# Refining a minibinder against a DUF2867 domain-containing protein

A histidine stood out on one helix of the binding site, offering a hydrogen-bonding partner in a stretch dominated by alanine and leucine. It belonged to the target, a DUF2867 domain-containing protein from Roseobacteraceae. All structures and binding effects described here were computed, and none was measured.

Target sequence: MVDSDTVHGRLRKTDLPDWSLIARAADVPGTYTDCYTLDIARTVRLEAFIAAFYATRLFRAERGVLRLALWRKITDEDVARLADNQSDRFAAWSVSGRSANQIWLTDLGGYTMSWLAVVSLERGTRLHFGSVVVARNGHLPIAARALLPLHQIYAQALLRAAGRSLLSA

Starting binder, 77 residues in three helices: DEDEDEDRRLKRRIRREIRRLLAVVRADPDLSRRSARRVTFVLERLLRIASRGDVSAADILGAFQQFEYLFNVLLRD

Folding the sequences together gives this model.
């Protein structure tokens, strides 16, 4: 059933689950956390979710996306290695933790984290995308807080695109 | 068509948020001059890209995702 409430089905904003590898970030005063979930009617393993979340978007960020001063090129091979647990690094991120159903990435500066997870449902999979922006001294600088709406836009859009990709496979 | 309309709406929203962030960065007295220049440079280029008719919202958001961590590093140097 297509959810009558949205075009994109069951995308929801939630707290980070207690079982998340990054759940303790929510306990740090001033730190920003979010979690979005999307339920899809397909059994999906973590590897497929990682590939869908990163590969299509990165490859479509074609030559027309201008090369910015600090941008590094990310390839389909980089995404495949991350998905298959063949690398502890992806672009400017380190893999800080991984299990069968979740992966936790931290940037090299230690200011942001990304978290992807899958949970089996009776008739499909719950996809999770969680993010952290770390506070230092109990707060985020105003410009870092001002960045969050752009983050929230892309987080929802990327998760929806990944879900659509997984349903089309 | 419906997909093109959604893309245009999303691109307008993205541009609005980039302009708001630029205003915050330019007015921030606590941000170093070097960091403000670097962040402004990247944001202005992203805004130009987001204004192109041949660039999708997905491409712009993919580019932003690749630079989000960098913005957080530069904003806290």
């Amino acid at each position: 059933m297509v959810d009558s409430d949205t075009v994109h089905g069951r995308l929801r904003k939630t707290d980070l689950p207690d079982w998340s590898l990054i759940a303790r970030a929510a306990d740090v005063p001033g730190t920003y956390t979010d979690c979005y979930t999307l339920d899809i009617a397909r059994t999906v393993r973590l590897e497929a979710f990682i590939a869908a979340f990163y590969a299509t978007r990165l490859f479509r960020a074609e030559r027309g996306v201008l090369r910015l001063a600090l941008w590094r090129k990310i390839t389909d091979e980089d995404v495949a290695r991350l998905a298959d647990n063949q690398s502890d690094r992806f672009a400017a991120w380190s893999v800080s933790g991984r299990s069968a159903n979740q992966i936790w990435l931290t940037d090299l500066g230690g200011y942001t984290m990304s978290w992807l997870a899958v949970v089996s449902l009776e008739r499909g999979t719950r996809l999770h995308f969680g993010s952290v922006v770390v506070a230092r001294n109990g707060h985020l600088p105003i410009a870092a807080r001002a960045l969050l709406p752009l983050h929230q836009i892309y987080a929802q859009a990327l998760l929806r695109a990944a879900g659509r990709s997984l349903l089309s496979a | 068509d419906e997909d093109e309309d959604e893309d245009r709406r999303l691109k307008r929203r993205i541009r609005r948020e980039i302009r708001r962030l630029l205003a915050v960065v330019r007015a921030d007295p606590d941000l170093s001059r070097r960091s403000a220049r670097r962040v402004t440079f990247v944001l202005e280029r992203l805004l130009r890209i987001a204004s192109r008719g041949d660039v999708s919202a997905a491409d712009i958001l993919g580019a932003f995702q690749q630079f989000e961590y960098l913005f957080n590093v530069l904003l806290r140097d």

The binder's helix 1 lay along the target between Ile142 and Ile153. Helix 3 supplied most of the interface, including Glu68, which hydrogen-bonded to that histidine, His151, and to target Tyr154. Each mutant was built on and compared with the template, meaning the best design so far.

## Q66W/E68M

Q66W/E68M underperformed the starting design in silico by a wide margin. Binder Gln66 had rested against target Leu58 and Ile74, and methionine could not reproduce Glu68's hydrogen bonds. Losing those bonds was a plausible cause, but the mutant had no reliable placement on the target to confirm it.

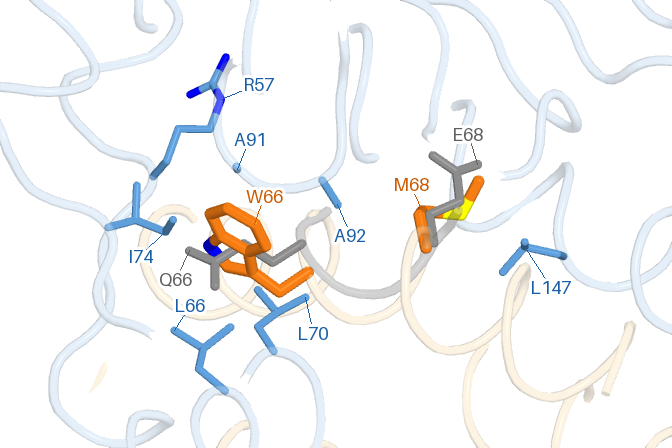
Q66W/E68M near target Leu70, Ile74 and Leu147, with old side chains gray, new ones orange and target residues blue. Only one of the repeated predictions is pictured each time, with dashes for its possible hydrogen bonds; a bond that most other predictions lack is treated as absent in the text.

## R13E/Q66Y

R13E/Q66Y was predicted to be strongly deleterious. It reversed the charge of binder Arg13, which had touched target Ile153, and placed a ring in helix 3. The modelled complex was too uncertain to separate the two effects.

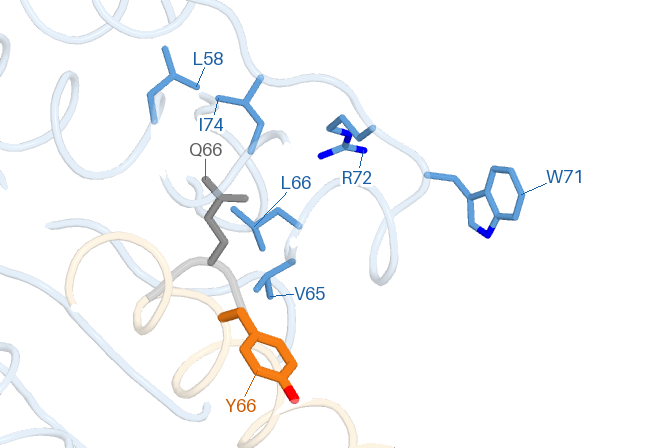
Q66Y with target Leu58, Trp71 and Ile74.

## E17D/L75F

E17D/L75F was a far poorer predicted binder, with no dependable binding geometry. Binder Glu17 had met target Pro149 and Leu150, while Leu75 had fitted against target Ala143 and Ala144. Aspartate may have been too short, or phenylalanine too bulky.

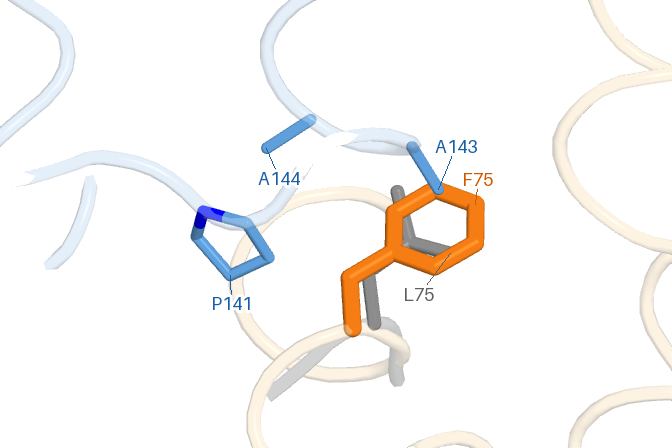
L75F overlaid on the template's pose, beside target Pro141, Ala143 and Ala144.

## V25M/R45V

V25M/R45V was expected to be a weaker binder. Like valine before it, binder Met25 only grazed target Ala143. Val45 in helix 2 reached target Leu66, whereas arginine had lacked a steady partner, and binder Glu68 gained target Leu147. These added contacts did not explain the decline.

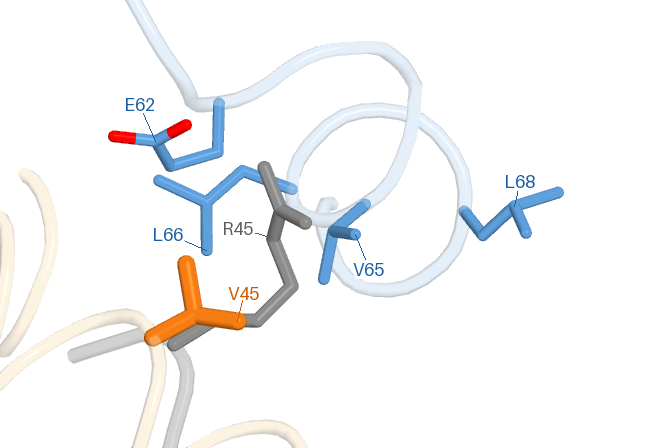
R45V near target Val65, Leu66 and Leu68.

## L61Y/L75A

L61Y/L75A was predicted to be very harmful. Binder Leu61 had nestled against target Ile153 and Tyr154, where tyrosine may have been crowded, and alanine at 75 probably gave up nonpolar contact with the target's two alanines. The new contacts could not be trusted.

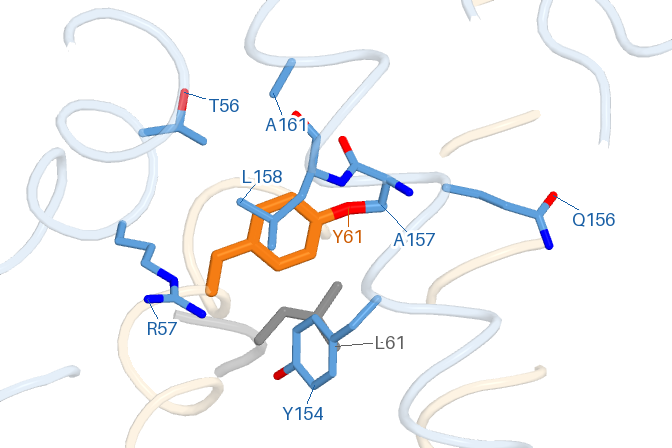
L61Y among target Arg57, Tyr154 and Leu158.

## E17W/L75W

E17W/L75W underperformed badly in silico and found no convincing position on the target. The replaced side chains had lain against target Pro149 and Leu150 and against Ala143 and Ala144, perhaps too closely to leave room for indole rings.

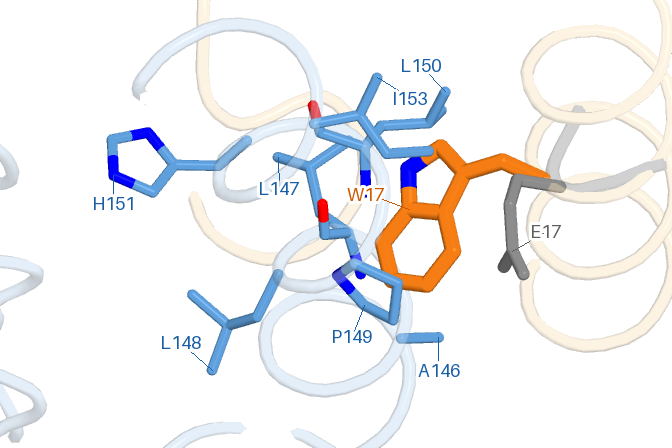
E17W superimposed on the template's pose, near target Pro149, Leu150 and Ile153.

## D59H/F71H

Predicted binding was much weaker with D59H/F71H. Binder Asp59 had only brushed target Arg60 and Val65, but Phe71 had leaned on target Leu147. A smaller, more polar ring may have suited that leucine poorly, although the mutant's geometry remained uncertain.

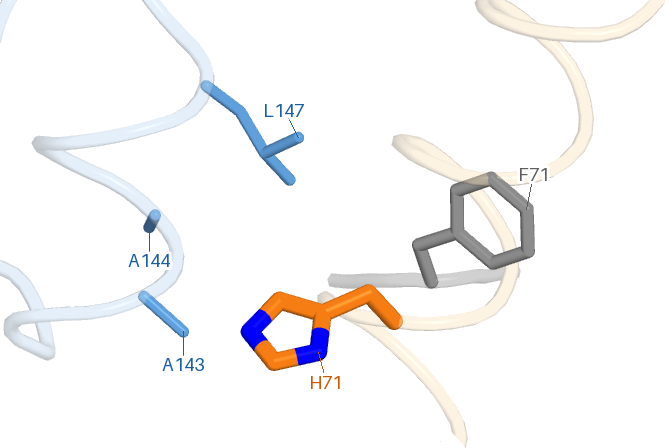
F71H with target Ala143, Ala144 and Leu147.

## E17Y/D28F

E17Y/D28F was predicted to be highly deleterious. Aromatic rings replaced two binder acids, one beside target Pro149 and Leu150, the other in a loop skimming target Ala143. Added bulk or lost charge could have mattered, but no credible complex emerged.

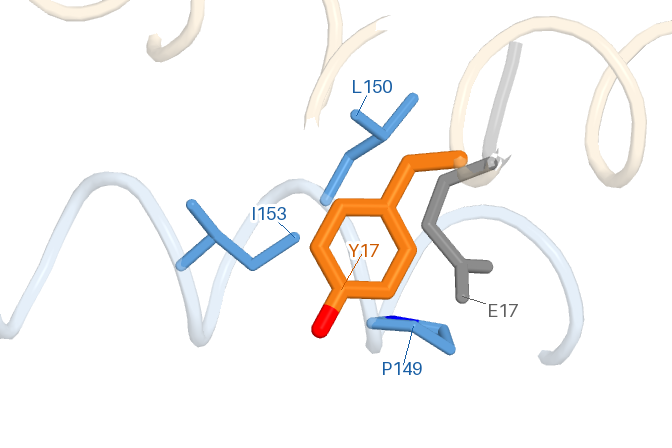
E17Y placed on the template's pose, beside target Pro149, Leu150 and Ile153.

## L21E/L70T

L21E/L70T made a much poorer predicted binder that could not be placed reliably. Binder Leu21 had covered target Ala146 and Leu147, where burying a charge would probably be costly. Binder Leu70 had no lasting target contact, though threonine might have destabilized its helix.

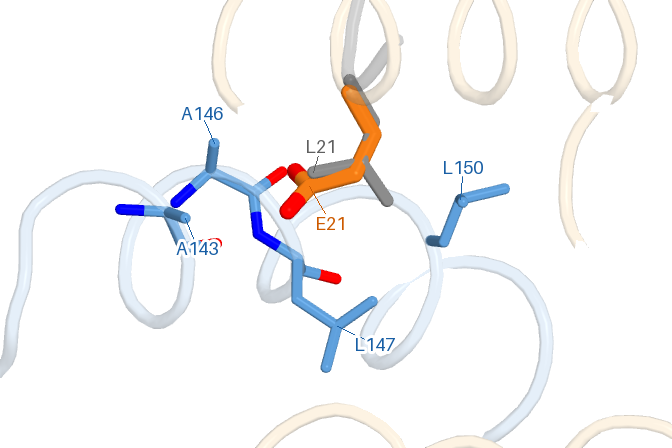
L21E overlaid on the template's pose, near target Ala146, Leu147 and Leu150.

## L21M/D28E

L21M/D28E greatly underperformed the template in silico. Binder position 21, facing target Ala146 and Leu147, stayed nonpolar, and position 28 stayed acidic. Leucine's branched shape may have mattered, but without a trustworthy complex the size of the drop went unexplained.

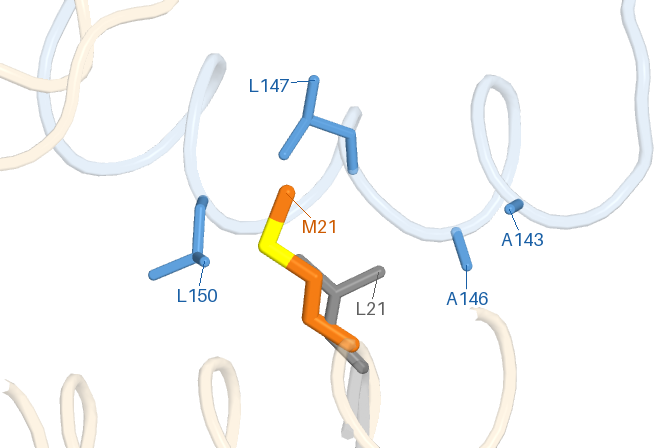
L21M set onto the template's pose, with target Ala143, Ala146 and Leu147.

## N72F/R76M

N72F/R76M outperformed the starting design in silico and became the template. Binder Asn72 had contacted only target Thr112, whereas phenylalanine also reached Val133, Ala144, Leu147 and Leu148. Met76 surrendered arginine's hydrogen bond to the backbone of target Val134, kept Tyr111 and Pro141, and added Val133, Leu140 and Ala144. Binder Tyr69 also gained target Trp93.

The two substitutions, one helical turn apart, appeared to cover a hydrophobic patch that the polar side chains had underused. Neither was tested alone, so they shared the credit.

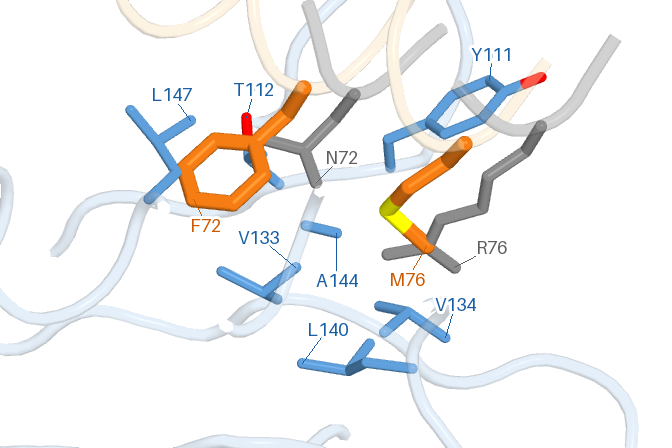
N72F/R76M among target Tyr111, Thr112, Val133, Leu140 and Leu147.

## R45K/D59S

R45K/D59S was predicted to be neutral and was not kept. Binder Lys45 gained target Leu68. Ser59 traded aspartate's contact with target Phe59 for contact with Arg60 and a hydrogen bond to its backbone. Such a bond may have offered little over one to water.

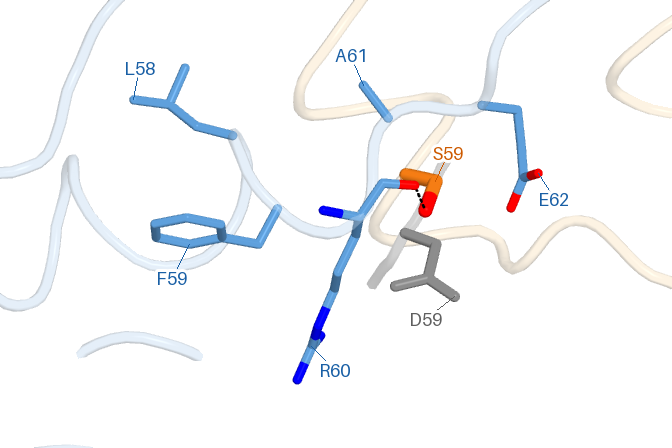
D59S beside target Phe59 and Arg60.

## F64T/F71T

F64T/F71T was expected to be a far weaker binder. Binder Phe64 had spanned target Leu147, Leu150 and Tyr154, but threonine retained only Tyr154. Thr71 still touched target Leu147. The binder shifted, and despite gains elsewhere, its Glu17 lost target Pro149 and its Leu61 lost target Ile153. Threonine, small and a poor helix former, probably could not replace the rings' nonpolar bulk.

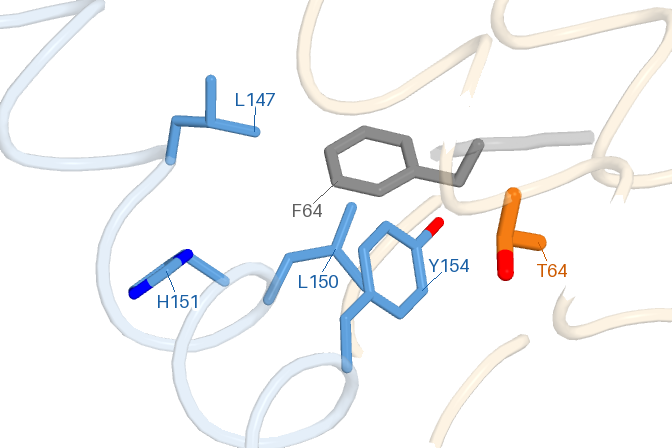
F64T with target Leu147, Leu150 and Tyr154.

## R20W/M76Y

R20W/M76Y was predicted to be harmless but brought no advantage, so the template stayed. Binder Trp20 lost arginine's hydrogen bond to the backbone of target Ala146 while adding contact with Pro149. Tyr76 hydrogen-bonded with target Val134 and Arg136 but left Val133 and Leu140. Gains and losses may have cancelled.

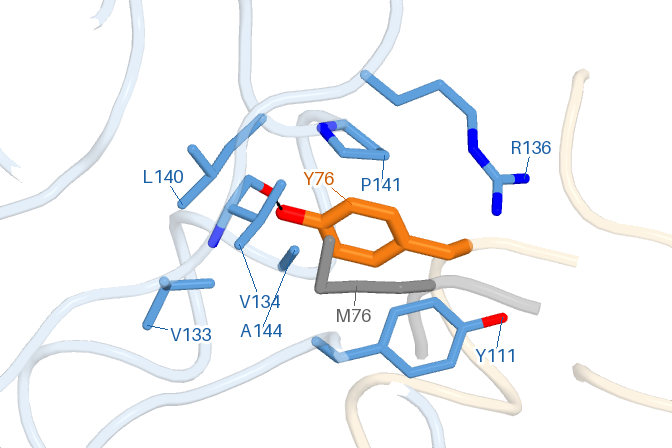
M76Y near target Tyr111, Val134 and Arg136.

## Q66Y/Y69P

Q66Y/Y69P was a better predicted binder and was carried forward as the template. Binder Gln66 had by now only skimmed target Ile74, whereas tyrosine settled against Leu58 and Thr75. Pro69 kept the old ring's target partners, Ala92, Trp93 and Asp107. The binder moved, and its Phe67 lost target Ala69.

Proline usually strains a helix, but here a bend or a smaller side chain may have let helix 3 sit more favorably. Q66Y had fared very poorly alongside R13E on the starting design, so its effect could not be judged apart from its companions.

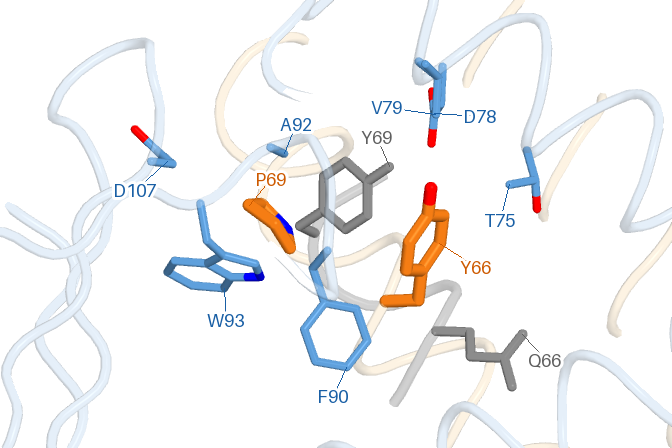
Q66Y/Y69P with target Thr75, Ala92, Trp93 and Asp107.

## G62T/F64Y

Predicted binding was essentially unchanged by G62T/F64Y, which was set aside. Binder Thr62 reached target Leu58, and Tyr64 hydrogen-bonded to the backbone of target Leu147 while keeping Leu150 and Tyr154. The accompanying shift added some contacts but separated binder Ile18 from target Leu150 and binder Phe72 from target Leu148, suggesting an even trade.

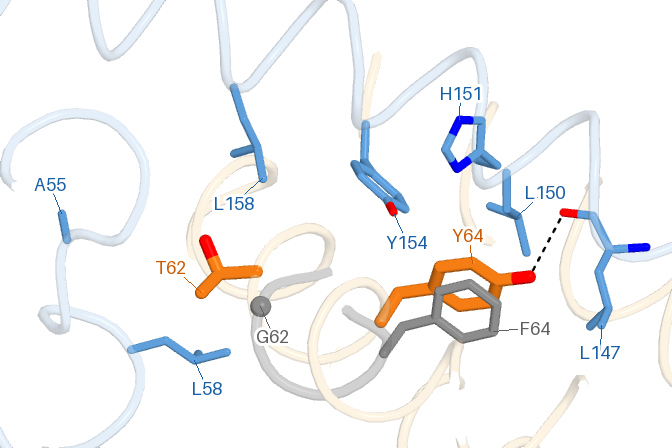
G62T/F64Y among target Leu58, Leu147, Leu150 and Tyr154.

## A58W/P69H

A58W/P69H underperformed the template in silico. Binder Ala58 had scarcely reached target Leu158, while tryptophan engaged Arg57, Ala157 and Ala161. His69 kept target Trp93 and hydrogen-bonded to Thr112, but lost Ala92 and Asp107 as the binder moved. Either substitution could have disturbed the seating of helix 3.

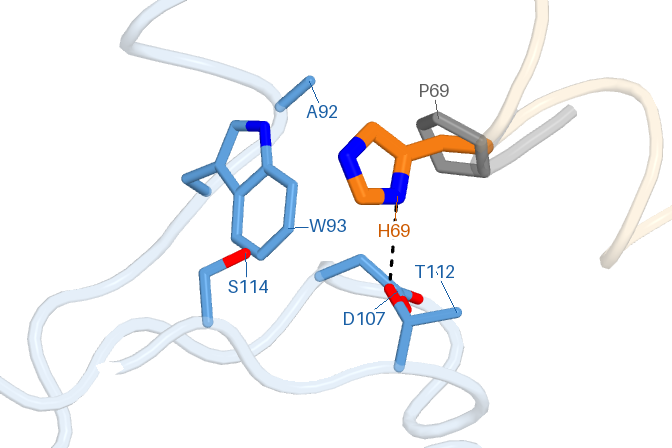
P69H beside target Ala92, Trp93, Asp107 and Thr112.

## G62T/V73Q

G62T/V73Q was predicted to be neutral, leaving the template in place. Binder Thr62 grazed target Leu158 as glycine had, and Gln73 preserved valine's contact with target Tyr111. With a shift in position, binder Met76 gained target Ala144 and binder Phe72 lost target Leu148, apparently in balance.

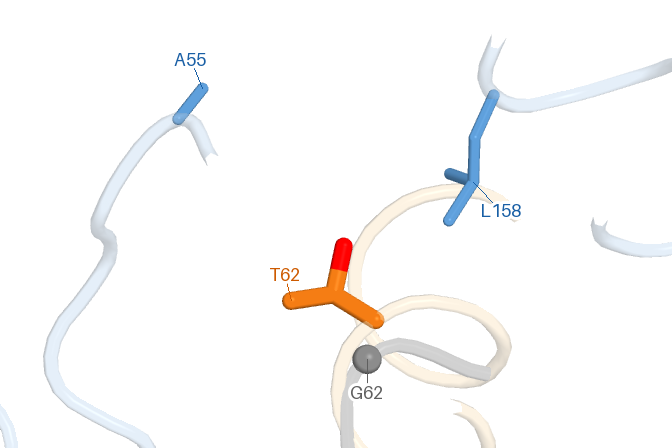
G62T near target Ala55 and Leu158.

## What this target wants from a binder

The best design carried Q66Y/Y69P/N72F/R76M and was expected to be a far stronger binder than the start.

Final sequence: DEDEDEDRRLKRRIRREIRRLLAVVRADPDLSRRSARRVTFVLERLLRIASRGDVSAADILGAFQYFEPLFFVLLMD

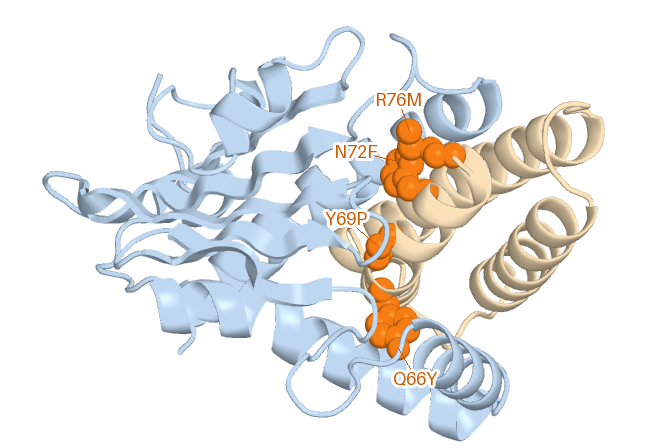
The final complex, with the target pale blue, the binder pale orange and the side chains changed by Q66Y/Y69P/N72F/R76M as orange spheres.

The predictions favored a largely hydrophobic helix 3. Binder Phe72 and Met76 covered the patch around target Val133, Phe64 and Phe71 flanked target Leu147, and Glu68 supplied hydrogen bonds to target His151 and Tyr154. Binder Tyr66 and Pro69 were favored as a pair, and tyrosine was tolerated at 64 and 76. Helix 1 contributed Glu17 and Leu21, while helix 2 brought Phe41, Leu46 and Ile49 against target Ile74, Trp71 and Leu68, respectively.

The predictions disfavored replacing both rings at binder positions 64 and 71 with small polar side chains. They also argued for keeping binder Arg13, Glu17, Leu21, Leu61, Glu68 and Leu75, since every mutant altering one of them fell far behind, although paired substitutions left individual blame uncertain. Mutants that added hydrogen bonds brought no net gain, so the predictions favored extending nonpolar coverage while preserving the polar anchor at Glu68.